Editing an antibody against a DUF736 protein

One lysine on a loop of the target, a DUF736 domain-containing protein, sits between acidic side chains of the starting antibody's light chain, while both antibody chains hydrogen-bond to it. Every structure and outcome here comes from computation, and nothing was measured.

Target: MANALGYVRQNDNGNFEGTLTLGQKSSITIVANDNKTEENHPDFRVYSNQNGEIGAGWNRVGKTSGKPFVSLTLAHPSLSPRKVYVNLGQVKGKENKGTFALLWNPED

Starting antibody Fv: VH: QITLKESGPTLVKPTQTLTLTCTFSGFSVSDSSFKGSWIRQPPGKALEWLALILGNDYKLNNPSLKSRLTVTKDTSKNQVVLTMTNMDPVDTATYYCARLAVLGYFDYWGQGTLVTVSS VL: DIQMTQSPSSLSTSVGDRVTITCRASQGIRKDVAWYQQKPGKAPKLLIYEASTLQSGVASRFSGSGSGTDFTFTISSLQPEDVATYFCQQSYDLPLTFGQGTKLEIK

Structure prediction before any mutation:
Amino acid sequence: MANALGYVRQNDNGNFEGTLTLGQKSSITIVANDNKTEENHPDFRVYSNQNGEIGAGWNRVGKTSGKPFVSLTLAHPSLSPRKVYVNLGQVKGKENKGTFALLWNPED
Amino acid sequence: QITLKESGPTLVKPTQTLTLTCTFSGFSVSDSSFKGSWIRQPPGKALEWLALILGNDYKLNNPSLKSRLTVTKDTSKNQVVLTMTNMDPVDTATYYCARLAVLGYFDYWGQGTLVTVSS
Amino acid sequence: DIQMTQSPSSLSTSVGDRVTITCRASQGIRKDVAWYQQKPGKAPKLLIYEASTLQSGVASRFSGSGSGTDFTFTISSLQPEDVATYFCQQSYDLPLTFGQGTKLEIK
């Protein structure tokens, strides 16, 4: 079962843009963090058109699959009292190349 | 670069209302990403989170203090203001303002101001 | 509310020694822990966030680990300037909550 909180499309510059529904629907941008100073610092910053910076992201490698994916942590009190964890999942189909679902990852 | 400074009274009598002001420098309290917070520390005890206020003016108080707290912004002075009603000697503490980073940690703190509540 | 329980409450050790401080959360909080140093009369200073990520400008002798409920903060080789009280903080859920602190002293 997919618990998609929204969808984003990856742009030519490597950033992602799309929508998030968490309480209310908003436009979001996932932007590469060019000011990264340490390897484990976030690789991405997540912005909302209504709430400014709402989260961070990392390039990860699946423990079982060995495949790369992007994980997000969304943390904004007006959206949720608790952090929300999201994995970007490639939407299947050639017509959806570059499109990712924001897959909610409740407690691991 | 980013600095915070608390100001306000250092002595308050029981039942009075405390008002503290935090002046931000190097970052705008009206920035959409702004997250400001108040935290207190009784002498020799743990830090207690009091309240937050965001750039979009969203506010949340620690439920343990119920309606005693009001947090506001004064964008013209780049300040965050805490008001706490019905002060009691147990509220004696050092009061800090701090900036809340997106992942929920406090990356910038004011130096704190000790508030003593006594007759 | 998520309770953070720190141990030990105080610790006295020698320069050059390895220091270990723990925090236990009352429920699983993934890696949502920050660690702070507070010197007497000063505001806390952020050292580590997300359990193990070192804040920019913080010395590499400080480290953190753990996930779920059990978290560890380590100073690999204690320096004189590390005398302080150390606090953990959970960033998983509101209200944000702190451990009671560990006072670190040098013998």
């Amino acid at each position: 079962m997919a618990n998609a909180l929204g969808y984003v499309r990856q742009n030519d510059n490597g950033n992602f843009e799309g929508t998030l529904t968490l309480g209310q629907k908003s436009s979001i941008t996932i932007v590469a963090n060019d000011n990264k100073t340490e390897e484990n610092h976030p690789d991405f910053r997540v912005y909302s058109n209504q709430n400014g910076e709402i989260g961070a992201g990392w390039n990860r490698v699946g423990k079982t699959s060995g495949k790369p994916f992007v994980s997000l942590t969304l943390a904004h009190p007006s959206l949720s009292p608790r952090k929300v964890y999201v994995n970007l999942g490639q939407v299947k189909g050639k017509e959806n190349k570059g499109t990712f679902a924001l897959l909610w990852n409740p407690e691991d | 670069q980013i600095t915070l400074k608390e100001s306000g009274p250092t002595l308050v009598k029981p039942t009075q209302t405390l008002t503290l002001t935090c002046t931000f420098s190097g970052f705008s309290v009206s920035d959409s990403s702004f997250k400001g917070s108040w935290i207190r520390q009784p002498p020799g005890k743990a830090l207690e989170w009091l309240a937050l206020i965001l750039g979009n003016d969203y506010k949340l108080n620690n439920p343990s203090l119920k309606s005693r707290l009001t947090v506001t912004k004064d964008t013209s002075k780049n300040q965050v203001v805490l008001t706490m009603t019905n002060m009691d000697p147990v509220d004696t503490a050092t009061y800090y303002c701090a900036r809340l980073a997106v992942l929920g940690y406090f990356d910038y703190w004011g130096q704190g101001t000790l508030v003593t509540v006594s007759s | 509310d998520i309770q953070m329980t720190q141990s030990p409450s105080s610790l006295s050790t020698s320069v050059g020694d390895r220091v270990t401080i723990t925090c236990r959360a009352s429920q699983g909080i993934r890696k949502d822990v920050a660690w702070y140093q507070q010197k007497p009369g000063k505001a806390p200073k952020l050292l580590i966030y997300e359990a193990s990520t070192l804040q920019s400008g913080v010395a590499s002798r400080f480290s953190g680990s753990g996930s779920g409920t059990d978290f560890t903060f380590t100073i690999s080789s204690l320096q004189p300037e590390d005398v302080a009280t150390y606090f953990c903080q959970q960033s998983y859920d509101l209200p944000l909550t702190f451990g009671q602190g560990t006072k670190l002293e040098i013998k």

That lysine is K83. Numbering runs sequentially along each chain. Antibody residues are marked heavy-chain or light-chain, and unmarked residues belong to the target. Each step edits the parent, the best design so far.

Step 1. What does heavy-chain S32→K + N56→L do? The serine grazes target N51 and G52, and the asparagine hydrogen-bonds to N51. Result: the modelled interface improves, and this becomes the parent. The lysine lies against Y47 and pairs backbones with E53, while the leucine rests on N51. Added packing may explain the gain, though neither edit is tested alone.

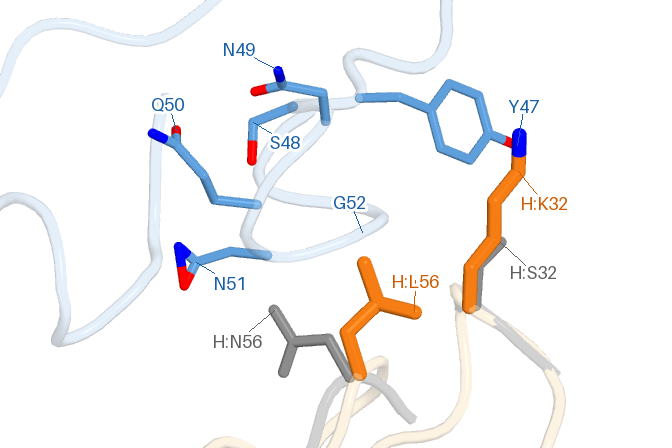
Heavy-chain S32→K + N56→L near target Y47 and N51, with the old binder laid onto the new pose (old side chains gray, new orange, target blue). Dashes in these pictures mark polar contacts in a single prediction; the text counts only contacts that most of the models share.

Step 2. How does heavy-chain L54→A + G104→R fare? The leucine touches H76 and P77, while the glycine has no stable contact. Result: the pair outperforms in silico and is carried forward. The alanine only brushes H76, but the arginine reaches A75 and K83 and hydrogen-bonds to the backbone of S80 and P81. Arginine suits exposed carbonyl oxygens, which plausibly outweighs the lost packing.

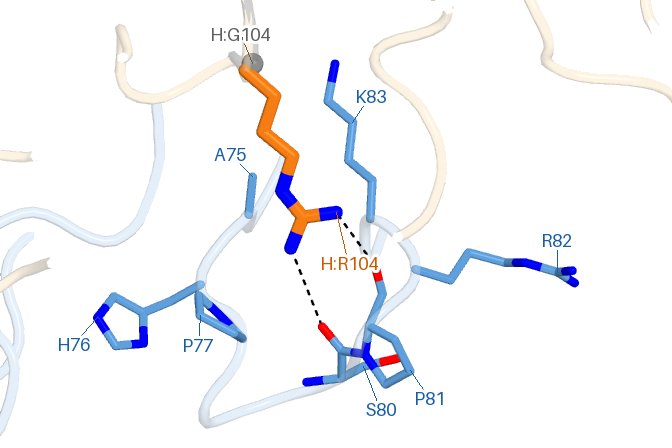
Heavy-chain G104→R beside target A75, S80, P81 and K83.

Step 3. What about light-chain Q27→W + D32→Y? The glutamine hydrogen-bonds to R82. The aspartate forms a salt bridge with K83 and a hydrogen bond with Y85. Result: the variant is expected to be a much weaker binder, so the parent stays. No reliable pose emerges. Bulky rings may crowd this polar patch, but there are no contacts to confirm it.

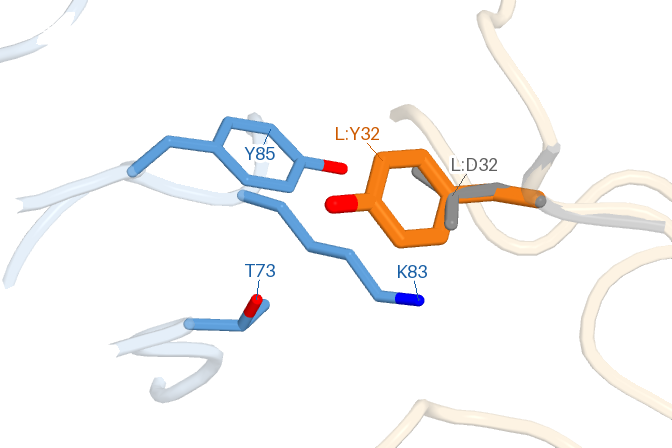
Light-chain D32→Y near target K83 and Y85, laid onto the parent's pose.

Step 4. What follows from heavy-chain S33→K + Y58→N? The serine hydrogen-bonds to R45 and E53, and the tyrosine covers H76, P77 and S78. Result: the calculation disfavors the pair, and it is dropped. The lysine touches Y47 and E53 but brings positive charge close to R45. The asparagine bonds to N51 and keeps H76, giving up P77 and S78. Repulsion and lost ring packing could both contribute.

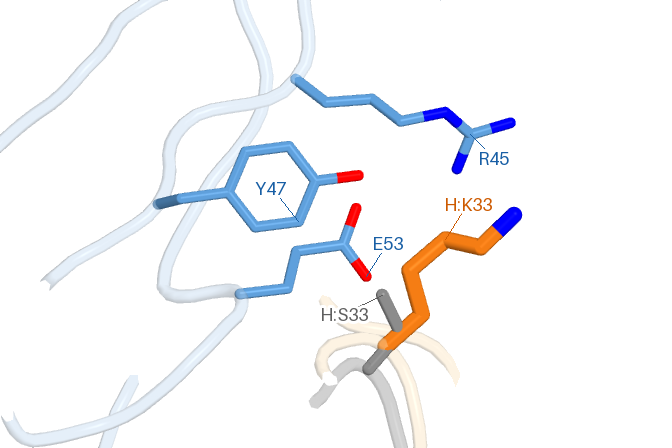
Heavy-chain S33→K among target R45, Y47 and E53.

Step 5. What happens with heavy-chain G55→L + R104→K? The glycine skims N51 and H76, and the arginine holds the backbone of S80 and P81. Result: the variant underperforms badly in silico and is set aside. It cannot be placed with confidence. Lysine may not reproduce arginine's spread of hydrogen bonds, or leucine may not fit where glycine does.

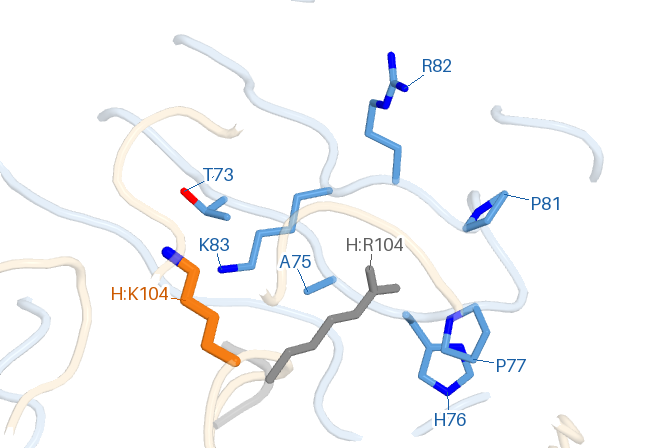
Heavy-chain R104→K near target A75, P81 and K83, laid onto the parent's pose.

Step 6. How does heavy-chain R104→Y + light-chain D32→G compare? Both old residues touch K83, the aspartate through a salt bridge. Result: the modelled interface is about as good as before, and the parent stays. The tyrosine lies along A75, H76 and P77, bonding to the H76 backbone, while the glycine hardly reaches K83. That salt bridge is apparently dispensable here, although the ring's contacts may be offsetting its loss.

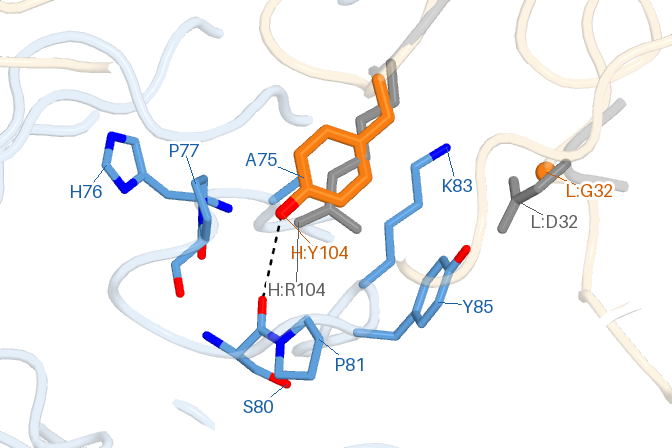
Heavy-chain R104→Y + light-chain D32→G with target A75, H76, P77 and K83.

Step 7. What does light-chain D93→L + L94→Y change? The aspartate forms a salt bridge with R82 and bonds to its backbone. The old leucine sits against P77 and P81. Result: the modelled interface deteriorates sharply, and neither edit is kept. The new leucine touches P81 and R82 without those polar bonds. The tyrosine retains P77 and a backbone bond to P81 but no longer packs against the latter. Either loss could matter.

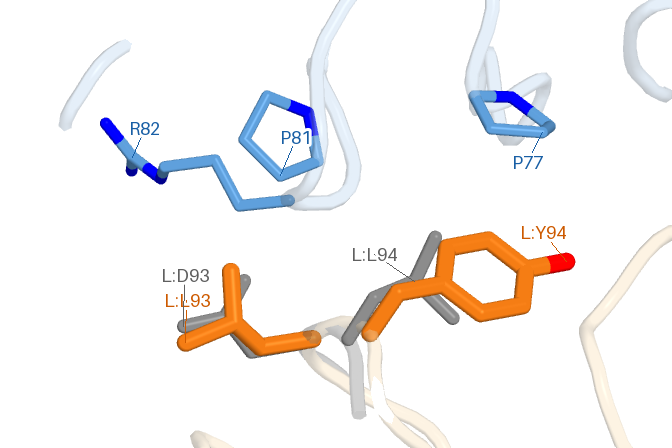
Light-chain D93→L + L94→Y beside target P77, P81 and R82.

Step 8. Where does heavy-chain V102→L + light-chain E50→R lead? The valine lies along E53, I54 and G55, and the glutamate pairs with K83. Result: the calculation strongly disfavors the variant, leaving the parent in place. The leucine adds A56 to the valine's contacts. The arginine meets W58 but forfeits the salt bridge and approaches positively charged R60. Charge reversal is a likely cause, though it is not isolated.

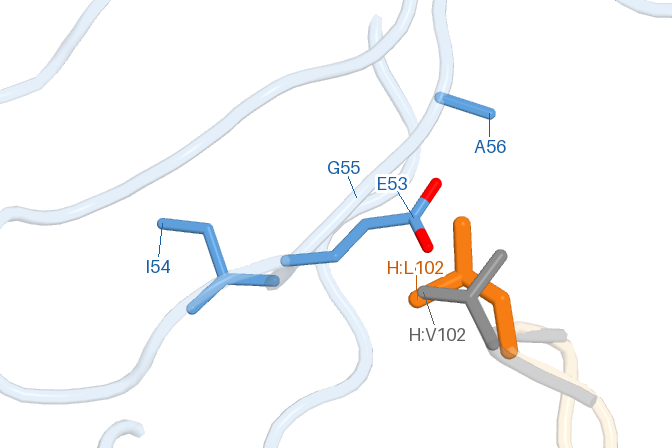
Heavy-chain V102→L along target E53 to A56.

Step 9. What comes of heavy-chain K32→G + light-chain T53→S? The lysine touches Y47 and pairs backbones with E53, while the threonine has no lasting contact. Result: predicted binding is essentially unchanged, and the parent stays. The glycine keeps the E53 bond, and the serine touches N40. The lysine side chain seems to add little, and a backbone bond does not require it.

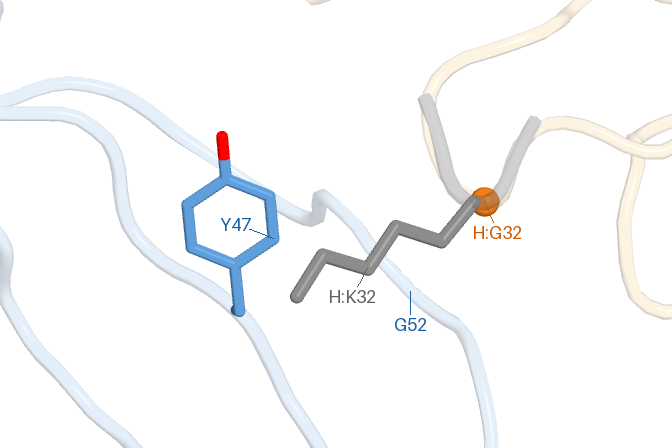
Heavy-chain K32→G near target Y47 and G52.

Step 10. How about heavy-chain S33→D + light-chain D93→L? The serine bonds to R45 and E53, and the old aspartate pairs with R82. Result: this is expected to be a far weaker binder and is discarded. The antibody adopts a different pose, with the new aspartate bonding to N13 and N15 near negatively charged E17, and the leucine against K36 to E39. Disrupting polar contacts on both chains may undermine the original placement.

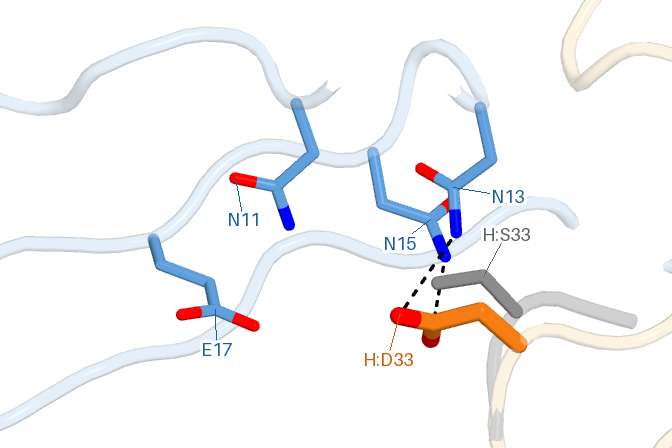
Heavy-chain S33→D near target N13, N15 and E17, with the old binder laid onto the new pose.

Step 11. What is the effect of heavy-chain L103→W + light-chain G28→K? The leucine nestles against W58 and T73, its backbone bonding to K83. The glycine makes no consistent contact. Result: the pair underperforms by a wide margin in silico and is dropped. The tryptophan touches A56 and W58 and keeps the K83 bond but loses T73, while heavy-chain V102 loses I54. The lysine finds no partner, so an oversized ring is the likelier explanation.

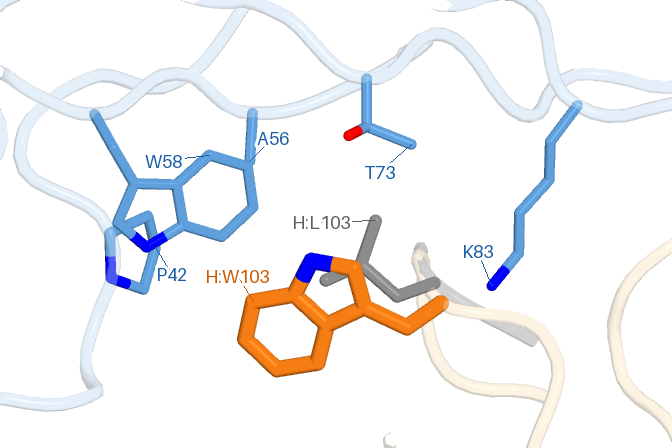
Heavy-chain L103→W among target A56, W58, T73 and K83.

Step 12. How does heavy-chain K32→G + light-chain L94→Y turn out? The lysine contacts Y47 and E53, and the leucine spans P77 and P81. Result: the modelled interface deteriorates greatly, and the parent stands. The glycine loses the E53 backbone bond, the tyrosine holds only P77, and light-chain S91 and Y92 lose hydrogen bonds to K83. Read alongside steps 7 and 9, this suggests that the tyrosine unsettles its loop.

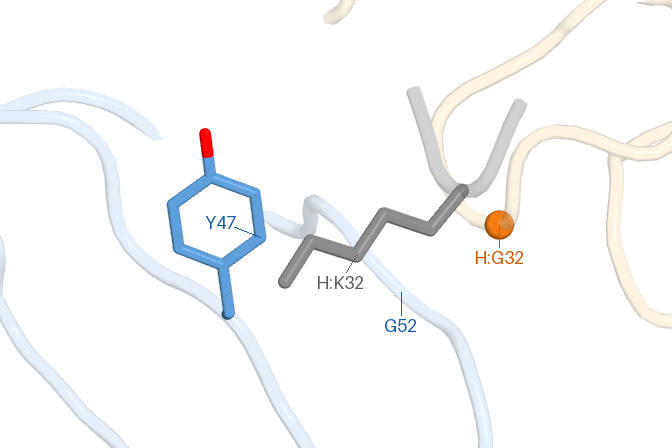
Heavy-chain K32→G beside target Y47 and G52.

Step 13. What does heavy-chain Y105→W + light-chain S56→R bring? Neither old residue is in regular contact with the target. Result: the calculation has no clear preference, so the parent remains. The new residues make no lasting contact either, which probably explains the tie. Light-chain E50 loses its salt bridge to K83 without evident cost.

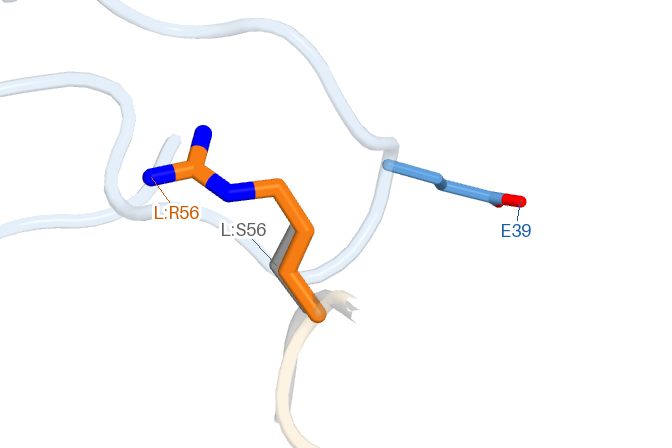
Light-chain S56→R with target E39.

Step 14. What about heavy-chain K32→G + light-chain L94→F? Again, the lysine meets Y47 and E53, and the leucine meets P77 and P81. Result: the variant is favored by the calculation and becomes the parent. The glycine keeps the E53 bond, and the phenylalanine covers both prolines and retains the P81 backbone bond. Elsewhere, heavy-chain L52 gains P77, while light-chain D93 loses its salt bridge. Only a hydroxyl separates this design from step 12, so the prolines appear to prefer a wholly nonpolar partner.

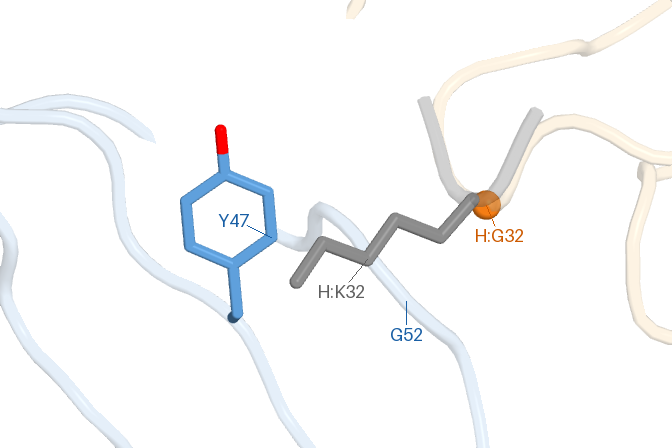
Heavy-chain K32→G with target Y47 and G52.

Step 15. What happens with heavy-chain L103→I + light-chain D32→Q? The leucine touches A56, W58 and T73, and the aspartate engages K83 and Y85. Result: the variant is expected to be a much weaker binder and is not kept. With no dependable pose, the cause is uncertain. Isoleucine branches closer to the backbone, and glutamine is longer than aspartate and uncharged, so either could fit poorly.

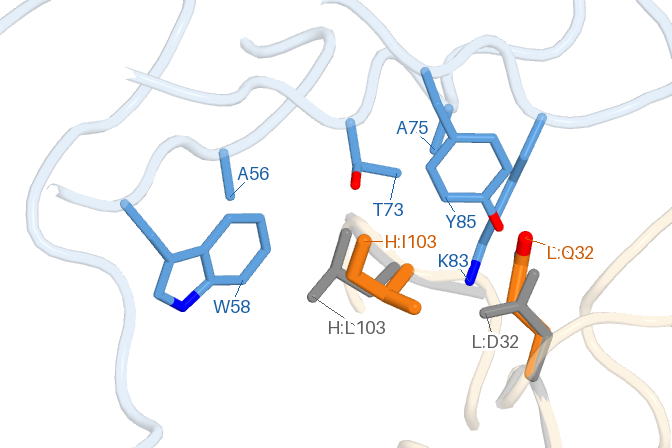
Heavy-chain L103→I + light-chain D32→Q near target W58, T73, K83 and Y85, laid onto the parent's pose.

The best design overall comes from step 14. Relative to the start, it carries heavy-chain S32→G + L54→A + N56→L + G104→R and light-chain L94→F. Its interface is confidently modelled, and it is expected to be a far stronger binder than the starting antibody.

Final design: VH: QITLKESGPTLVKPTQTLTLTCTFSGFSVSDGSFKGSWIRQPPGKALEWLALIAGLDYKLNNPSLKSRLTVTKDTSKNQVVLTMTNMDPVDTATYYCARLAVLRYFDYWGQGTLVTVSS VL: DIQMTQSPSSLSTSVGDRVTITCRASQGIRKDVAWYQQKPGKAPKLLIYEASTLQSGVASRFSGSGSGTDFTFTISSLQPEDVATYFCQQSYDFPLTFGQGTKLEIK

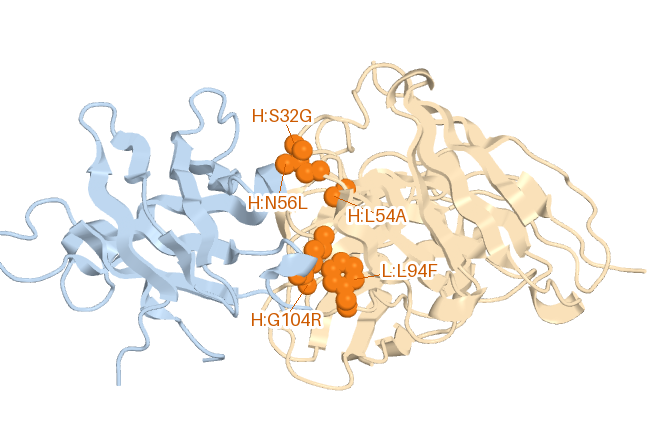
The final complex, with the target pale blue, the antibody pale orange and side chains that differ from the start as orange spheres.

The predictions favor a binder that grips the target loop from A75 to K83 and the strand from E53 to A56. At the loop, they favor arginine at heavy-chain 104 to bond with backbone carbonyls, with tyrosine a possible alternative. The prolines suit an aromatic ring at heavy-chain 58 and a nonpolar side chain at light-chain 94, where the best design has phenylalanine. Acidic residues at light-chain 32, 50 and 93 complement R82 and K83, although individual salt bridges can be spared. Along the strand and beside W58, the preferred set is a backbone bond from heavy-chain 32, a small neutral serine at heavy-chain 33, and medium-sized aliphatic side chains at heavy-chain 102 and 103.

The clearest thing to avoid is tyrosine at light-chain 94. With less certainty, because the edits come in pairs, the predictions also disfavor charge at heavy-chain 33, tryptophan or isoleucine at heavy-chain 103, lysine at heavy-chain 104, larger side chains at light-chain 32, positive charge at light-chain 50 and leucine at light-chain 93.